# Minibinder mutations against a phage tail component

The target is a tail component, possibly a single domain of it, from an unclassified Caudoviricetes phage.

Target sequence: MAIRVGMTLHGLDELEAALRELPTRLAKNTLRRSLLKAAKIMEEAMAGNAPSNRLRVRIVTSASLSKRQRAMSPIKRKPSEVTVYVGSRPLRHAHLVEFGSGPRYNKAGAYRGSMPAHPYVRPGFDSTAMPVIVEFGRILGPEIERTAARYAKKQAKAKAYGNV

Starting binder, 77 residues: MKTPAERYSEALRERLRRTDDPEDRLAIAFLRFALGIQSGDREAAEEFRDALRESDDRELAALFLEDIEELLEEMDS

Co-folded model of the target and the binder:
Amino acid sequence: MAIRVGMTLHGLDELEAALRELPTRLAKNTLRRSLLKAAKIMEEAMAGNAPSNRLRVRIVTSASLSKRQRAMSPIKRKPSEVTVYVGSRPLRHAHLVEFGSGPRYNKAGAYRGSMPAHPYVRPGFDSTAMPVIVEFGRILGPEIERTAARYAKKQAKAKAYGNV
Amino acid sequence: MKTPAERYSEALRERLRRTDDPEDRLAIAFLRFALGIQSGDREAAEEFRDALRESDDRELAALFLEDIEELLEEMDS
Repeated sequence: MAIRVGMTLHGLDELEAALRELPTRLAKNTLRRSLLKAAKIMEEAMAGNAPSNRLRVRIVTSASLSKRQRAMSPIKRKPSEVTVYVGSRPLRHAHLVEFGSGPRYNKAGAYRGSMPAHPYVRPGFDSTAMPVIVEFGRILGPEIERTAARYAKKQAKAKAYGNV
Repeated sequence: MKTPAERYSEALRERLRRTDDPEDRLAIAFLRFALGIQSGDREAAEEFRDALRESDDRELAALFLEDIEELLEEMDS
């Protein structure tokens, strides 16, 4: 079973509006980079809690690598993966993935099983949720400023060429 | 002179005032808190605390409320 922890990112339009000089594409990239860096804290905690080295090496942080991580699993259980989203309901999505459904039955009434819990993922998430937010904040401000500065230099150079 | 991050935080503050959905408010308050944590922005921390208290997601609130309240106490010292 693939486990995905995420926050839905809101405020992308607000980021563009507030900065006026920063296109939405650059704002998306800045938020994604900052979140991926901060999520390394969570990845390391999940890996440290993993019950085996085989599960440890499957813990990744990605918005774009989840298919590759699942393909590396030798068991039909979904690989351990973390997709990090910043938004309003990250824990509800994590609970749906991590705990699955309760007991389930096929159409003939026979027990099909339940989705087994992977306690190393949830404890790693719970223990690092606040540290990830702190680290994300530490990274995000400077990343916004660096991205805005680079964009402003590019725009100034383009105007100089256009005016010459 | 305001930095780009400060302008973004102020835009989020304005949006928060106009947002009624508790979960949208929580997402906005979260971003403001993250942007303000290194500078000790008490208002952003209080807004995040309040948004957590307003949220119907009690498990999420339980994860953060004690840490946020402890952080606010440290800001008062």

The site is mostly helical, spanning target residues L9 to L19 and D126 to A148, and the binder meets it with four helices. All structures and binding effects here come from prediction, not experiment. Each mutant is built on and compared with the incumbent, the best design so far.

## A5N

Binder A5, in helix 1, grazes target G141, I144 and E145. Asparagine is predicted to be deleterious. The mutant cannot be placed reliably, and the amide may be too large for this spot.

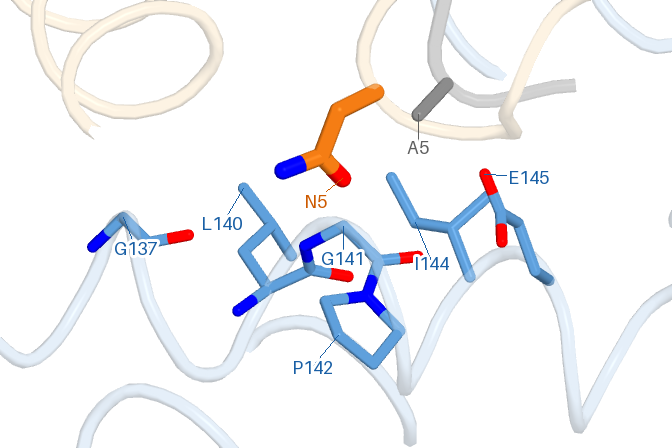
A5N overlaid on the earlier pose near target G141, I144 and E145, with the old side chain gray, the new one orange and target residues blue. Only one of the repeated predictions is pictured each time, with dashes for its possible hydrogen bonds; a bond that most other predictions lack is treated as absent in the text.

## A5S

Serine replaces the same lightly touching alanine. The change is predicted to be neutral, so A5 stays. The pose shifts and S5 contacts target I144 and hydrogen-bonds to E145, suggesting that a small side chain fits but extra hydrogen bonding gains little.

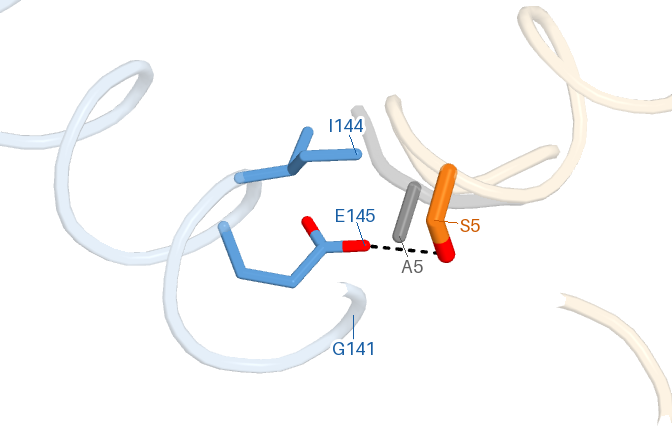
A5S beside target G141, I144 and E145.

## A34Y and F64M

Binder A34 (helix 2) rests against target F136, and F64 (helix 4) against target A129, M130 and I133. The pair ranks lower, with no dependable pose. Tyrosine may crowd the interface, though the two effects cannot be separated.

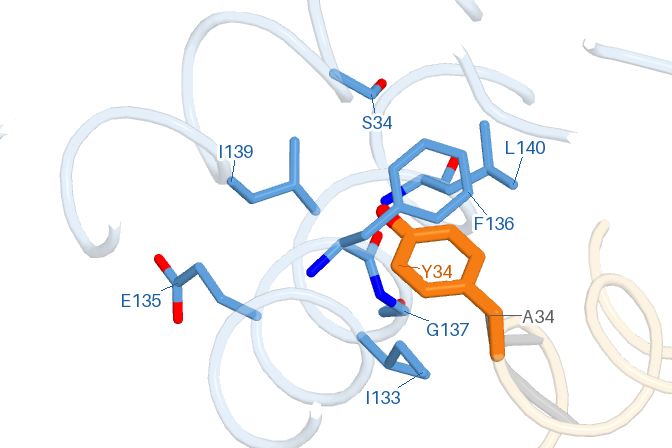
A34Y overlaid on the earlier pose near target I133, F136 and G137.

## R15L

Binder R15, in helix 1, lies along target E14 and forms a salt bridge with it. Leucine is predicted to weaken binding. The placement becomes uncertain, plausibly because leucine cannot pair with the carboxylate.

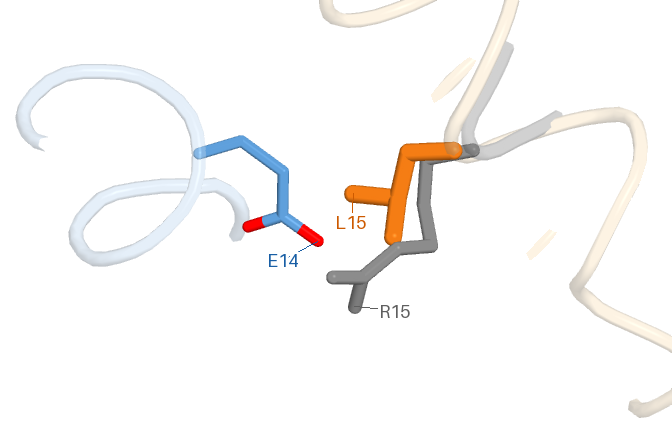
R15L overlaid on the earlier pose beside target E14.

## Q38N

Binder Q38, in helix 2, leans on target R138. Asparagine comes out ahead in the prediction and is carried forward. N38 keeps that contact and hydrogen-bonds to the R138 backbone, while binder I37 gains target G137. The shorter side chain probably positions its amide better.

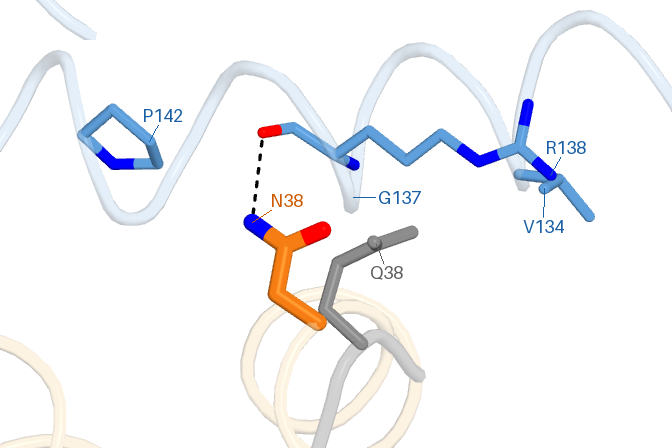
Q38N among target V134, G137 and R138.

## L35Q

Binder L35, in helix 2, sits against target L140. Glutamine is computed to be unfavorable. It only skims target L140 and I144, and the shifted pose costs binder Y8, F30 and I37 contacts. A polar amide likely suits this greasy patch poorly.

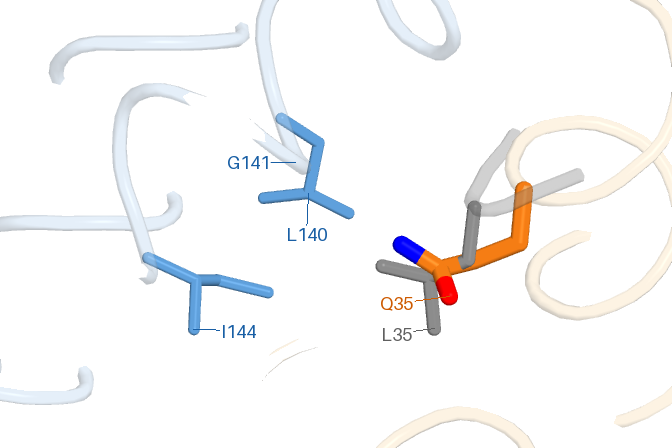
L35Q near target L140, G141 and I144.

## D67M

Binder D67, in helix 4, touches target M130. The methionine mutant ranks lower. M67 still meets M130, and a salt bridge from binder E59 to target R122 disappears, but the contacts offer no clear explanation.

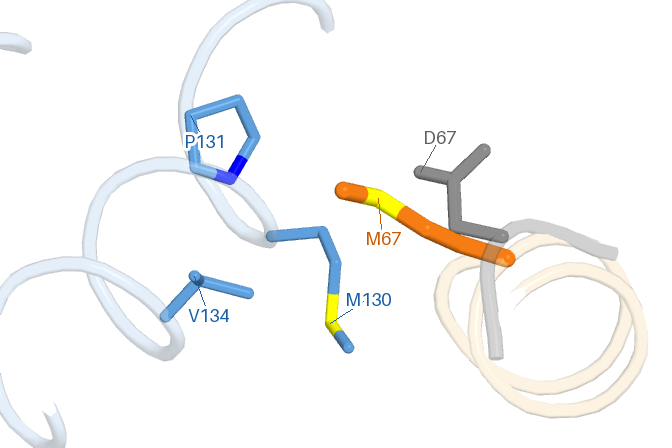
D67M near target M130, P131 and V134.

## T3R, Y8F and F64M

Binder T3, in the opening loop, hydrogen-bonds to target E145. Y8, in helix 1, contacts target E14 and L15 and hydrogen-bonds to the G11 backbone, while F64 covers target A129, M130 and I133. Together the mutations are predicted to be deleterious.

R3 forms a salt bridge with E145, but the pose shifts, F8 moves to target L19 and I144, and M64 keeps only I133. The backbone hydrogen bonds made by binder Y8 and N38 are lost, which may outweigh the new charge pair.

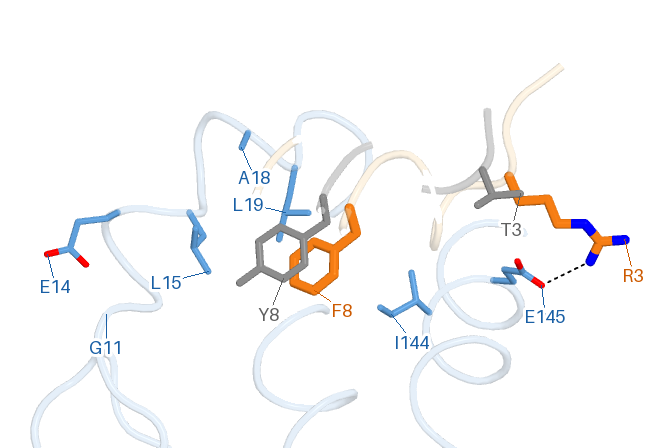
Y8F and T3R with target G11, L15, L19, I144 and E145.

## L31M

In the incumbent, binder L31 (helix 2) just brushes target H10. Methionine is predicted to strengthen binding and is kept. M31 nestles against target L9 and F136, probably helped by its longer, flexible chain.

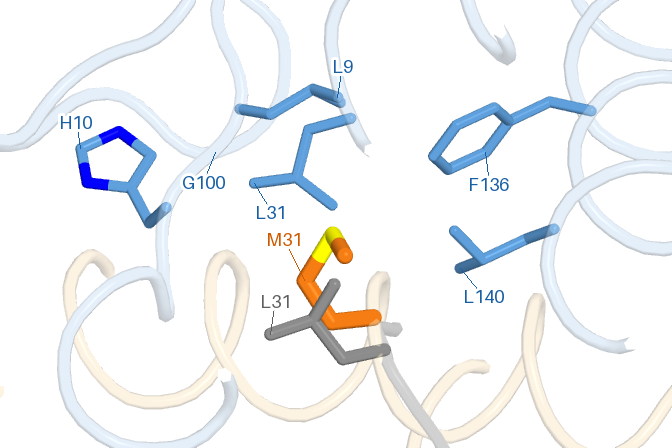
Binder L31M near target L9, H10 and F136.

## R7M, A27V and E59Y

Binder R7 (helix 1) contacts target A18 and hydrogen-bonds to its backbone, close to the like charge of target R20. A27 (helix 2) touches target H10, and E59 (helix 4) pairs with target R122. The mutant ranks about level, so the incumbent stands.

M7 and V27 still touch A18 and H10, while Y59 meets target F125 and hydrogen-bonds to D126. These gains may simply offset the lost polar contacts.

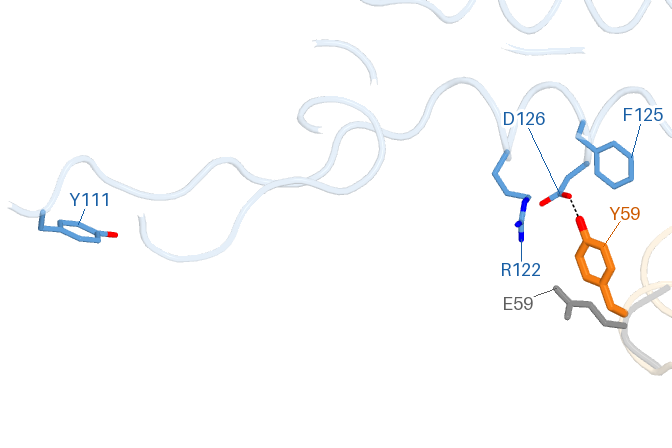
E59Y among target R122, F125 and D126.

## F30M and F64H

Binder F30, in helix 2, contacts target L9, I133 and F136, and F64 lies over target A129, M130 and I133. The pair is computed to be favorable and joins the incumbent.

M30 retains only I133, and H64 retains A129 and M130. Binder F33 gains target V134 and binder F48 gains M130, so trimming the two bulky rings may let neighbors settle closer. Neither mutation can be credited alone.

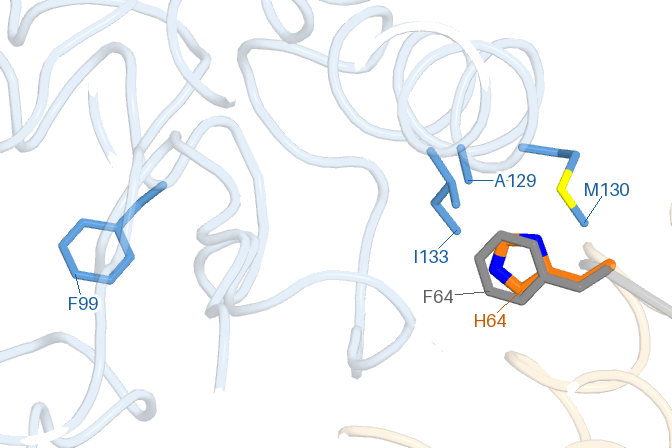
F64H near target A129, M130 and I133.

## R7L and Y8S

Binder R7 and Y8 hydrogen-bond to the backbones of target A18 and G11 respectively, and Y8 also lies against E14, L15 and I144. This mutant comes out behind in the prediction. Both replacements make only glancing contact, and binder T3 and A5 lose their hydrogen bonds to target E145. Helix 1 appears less well anchored.

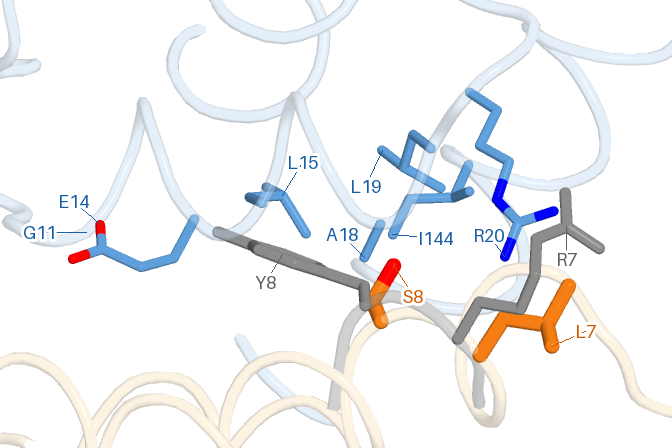
Y8S and R7L near target G11, L15, A18 and L19.

## M31Y, A34Q and I37L

Along helix 2, binder M31 contacts target L9 and F136, A34 meets F136, and I37 spans target V134, G137 and R138. The combination is predicted to be strongly deleterious, and no trustworthy complex emerges. Added bulk at 31 and 34 is a possible cause.

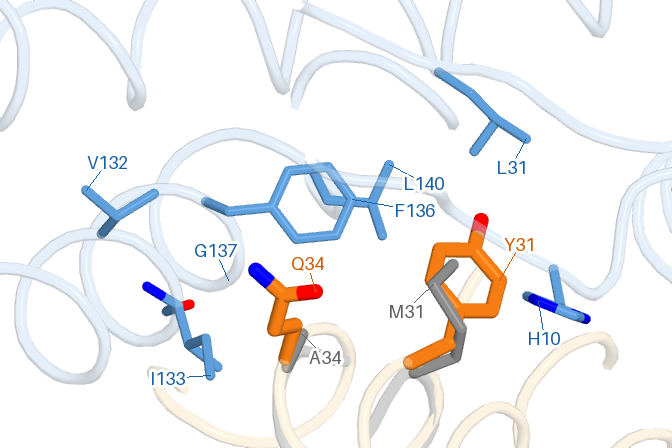
M31Y and A34Q overlaid on the earlier pose near target H10, I133 and F136.

## D20R, L35V and D67P

Binder D20, in a loop, has no lasting target contact, while L35 touches target L140 and D67 touches target M130. The trio is predicted to be beneficial, and all three are retained.

Binder R20 also lacks a stable contact, V35 only grazes L140, and P67 stays on M130. Binder I68 gains M130, while T3 loses its hydrogen bond to target E145. These changes do not readily explain the gain or assign it to one mutation.

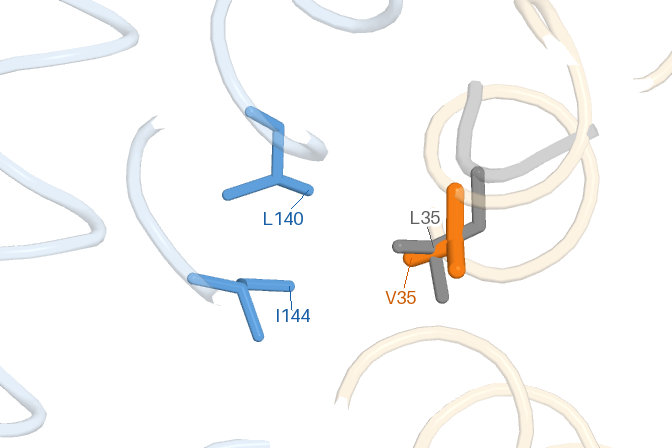
L35V beside target L140 and I144.

## A34L

Binder A34 presents only a methyl group to target F136. Leucine ranks far lower. L34 touches target I133, F136 and G137, but binder F48 and H64 lose target M130. The larger side chain likely props the surfaces apart, consistent with the earlier tyrosine and glutamine mutants.

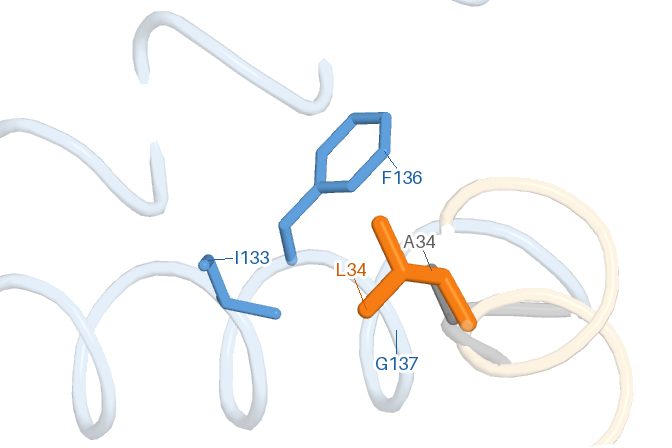
A34L against target I133, F136 and G137.

## M31L

Binder M31, which contacts target L9 and F136, reverts to leucine. This is predicted to weaken binding, so methionine stays. Leucine keeps F136 but misses L9, supporting the idea that reach matters here.

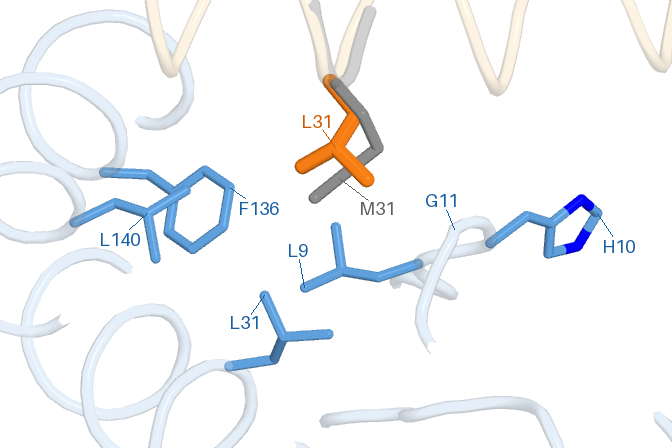
Binder M31L near target L9, H10 and F136.

## Final design

The best design carries D20R, F30M, L31M, L35V, Q38N, F64H and D67P. It ranks far above the start, with a confidently predicted interface.

Final sequence: MKTPAERYSEALRERLRRTRDPEDRLAIAMMRFAVGINSGDREAAEEFRDALRESDDRELAALHLEPIEELLEEMDS

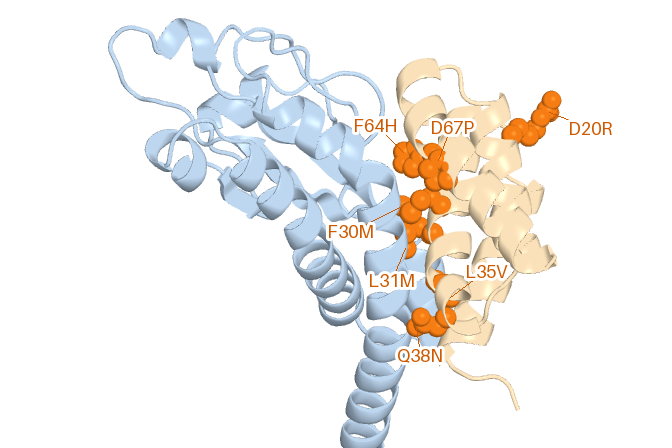
The final complex, with the target pale blue, the binder pale orange and the mutated side chains as orange spheres.

## What this target wants

The predictions favor close, uncrowded hydrophobic contact along binder helix 2: flexible methionine at 31 reaching target L9 and F136, alanine at 34 against F136, and a nonpolar residue at 35. Binder M30, F33, I37, F48, H64, P67 and I68 cover the target patch formed by M130, I133 and V134, although M30, H64 and P67 are supported only in combination.

At the edges, they favor asparagine at binder 38 for the target R138 backbone and arginine at binder 15 for target E14. Tyrosine at binder 8 offers both a ring and a hydrogen bond to the target G11 backbone, though it is never changed alone.

The predictions disfavor bulk at binder 34 most clearly, and also asparagine at 5, leucine at 15, glutamine at 35 and methionine at 67. Extra contacts at one position do not guarantee a higher rank, especially when contacts elsewhere are lost.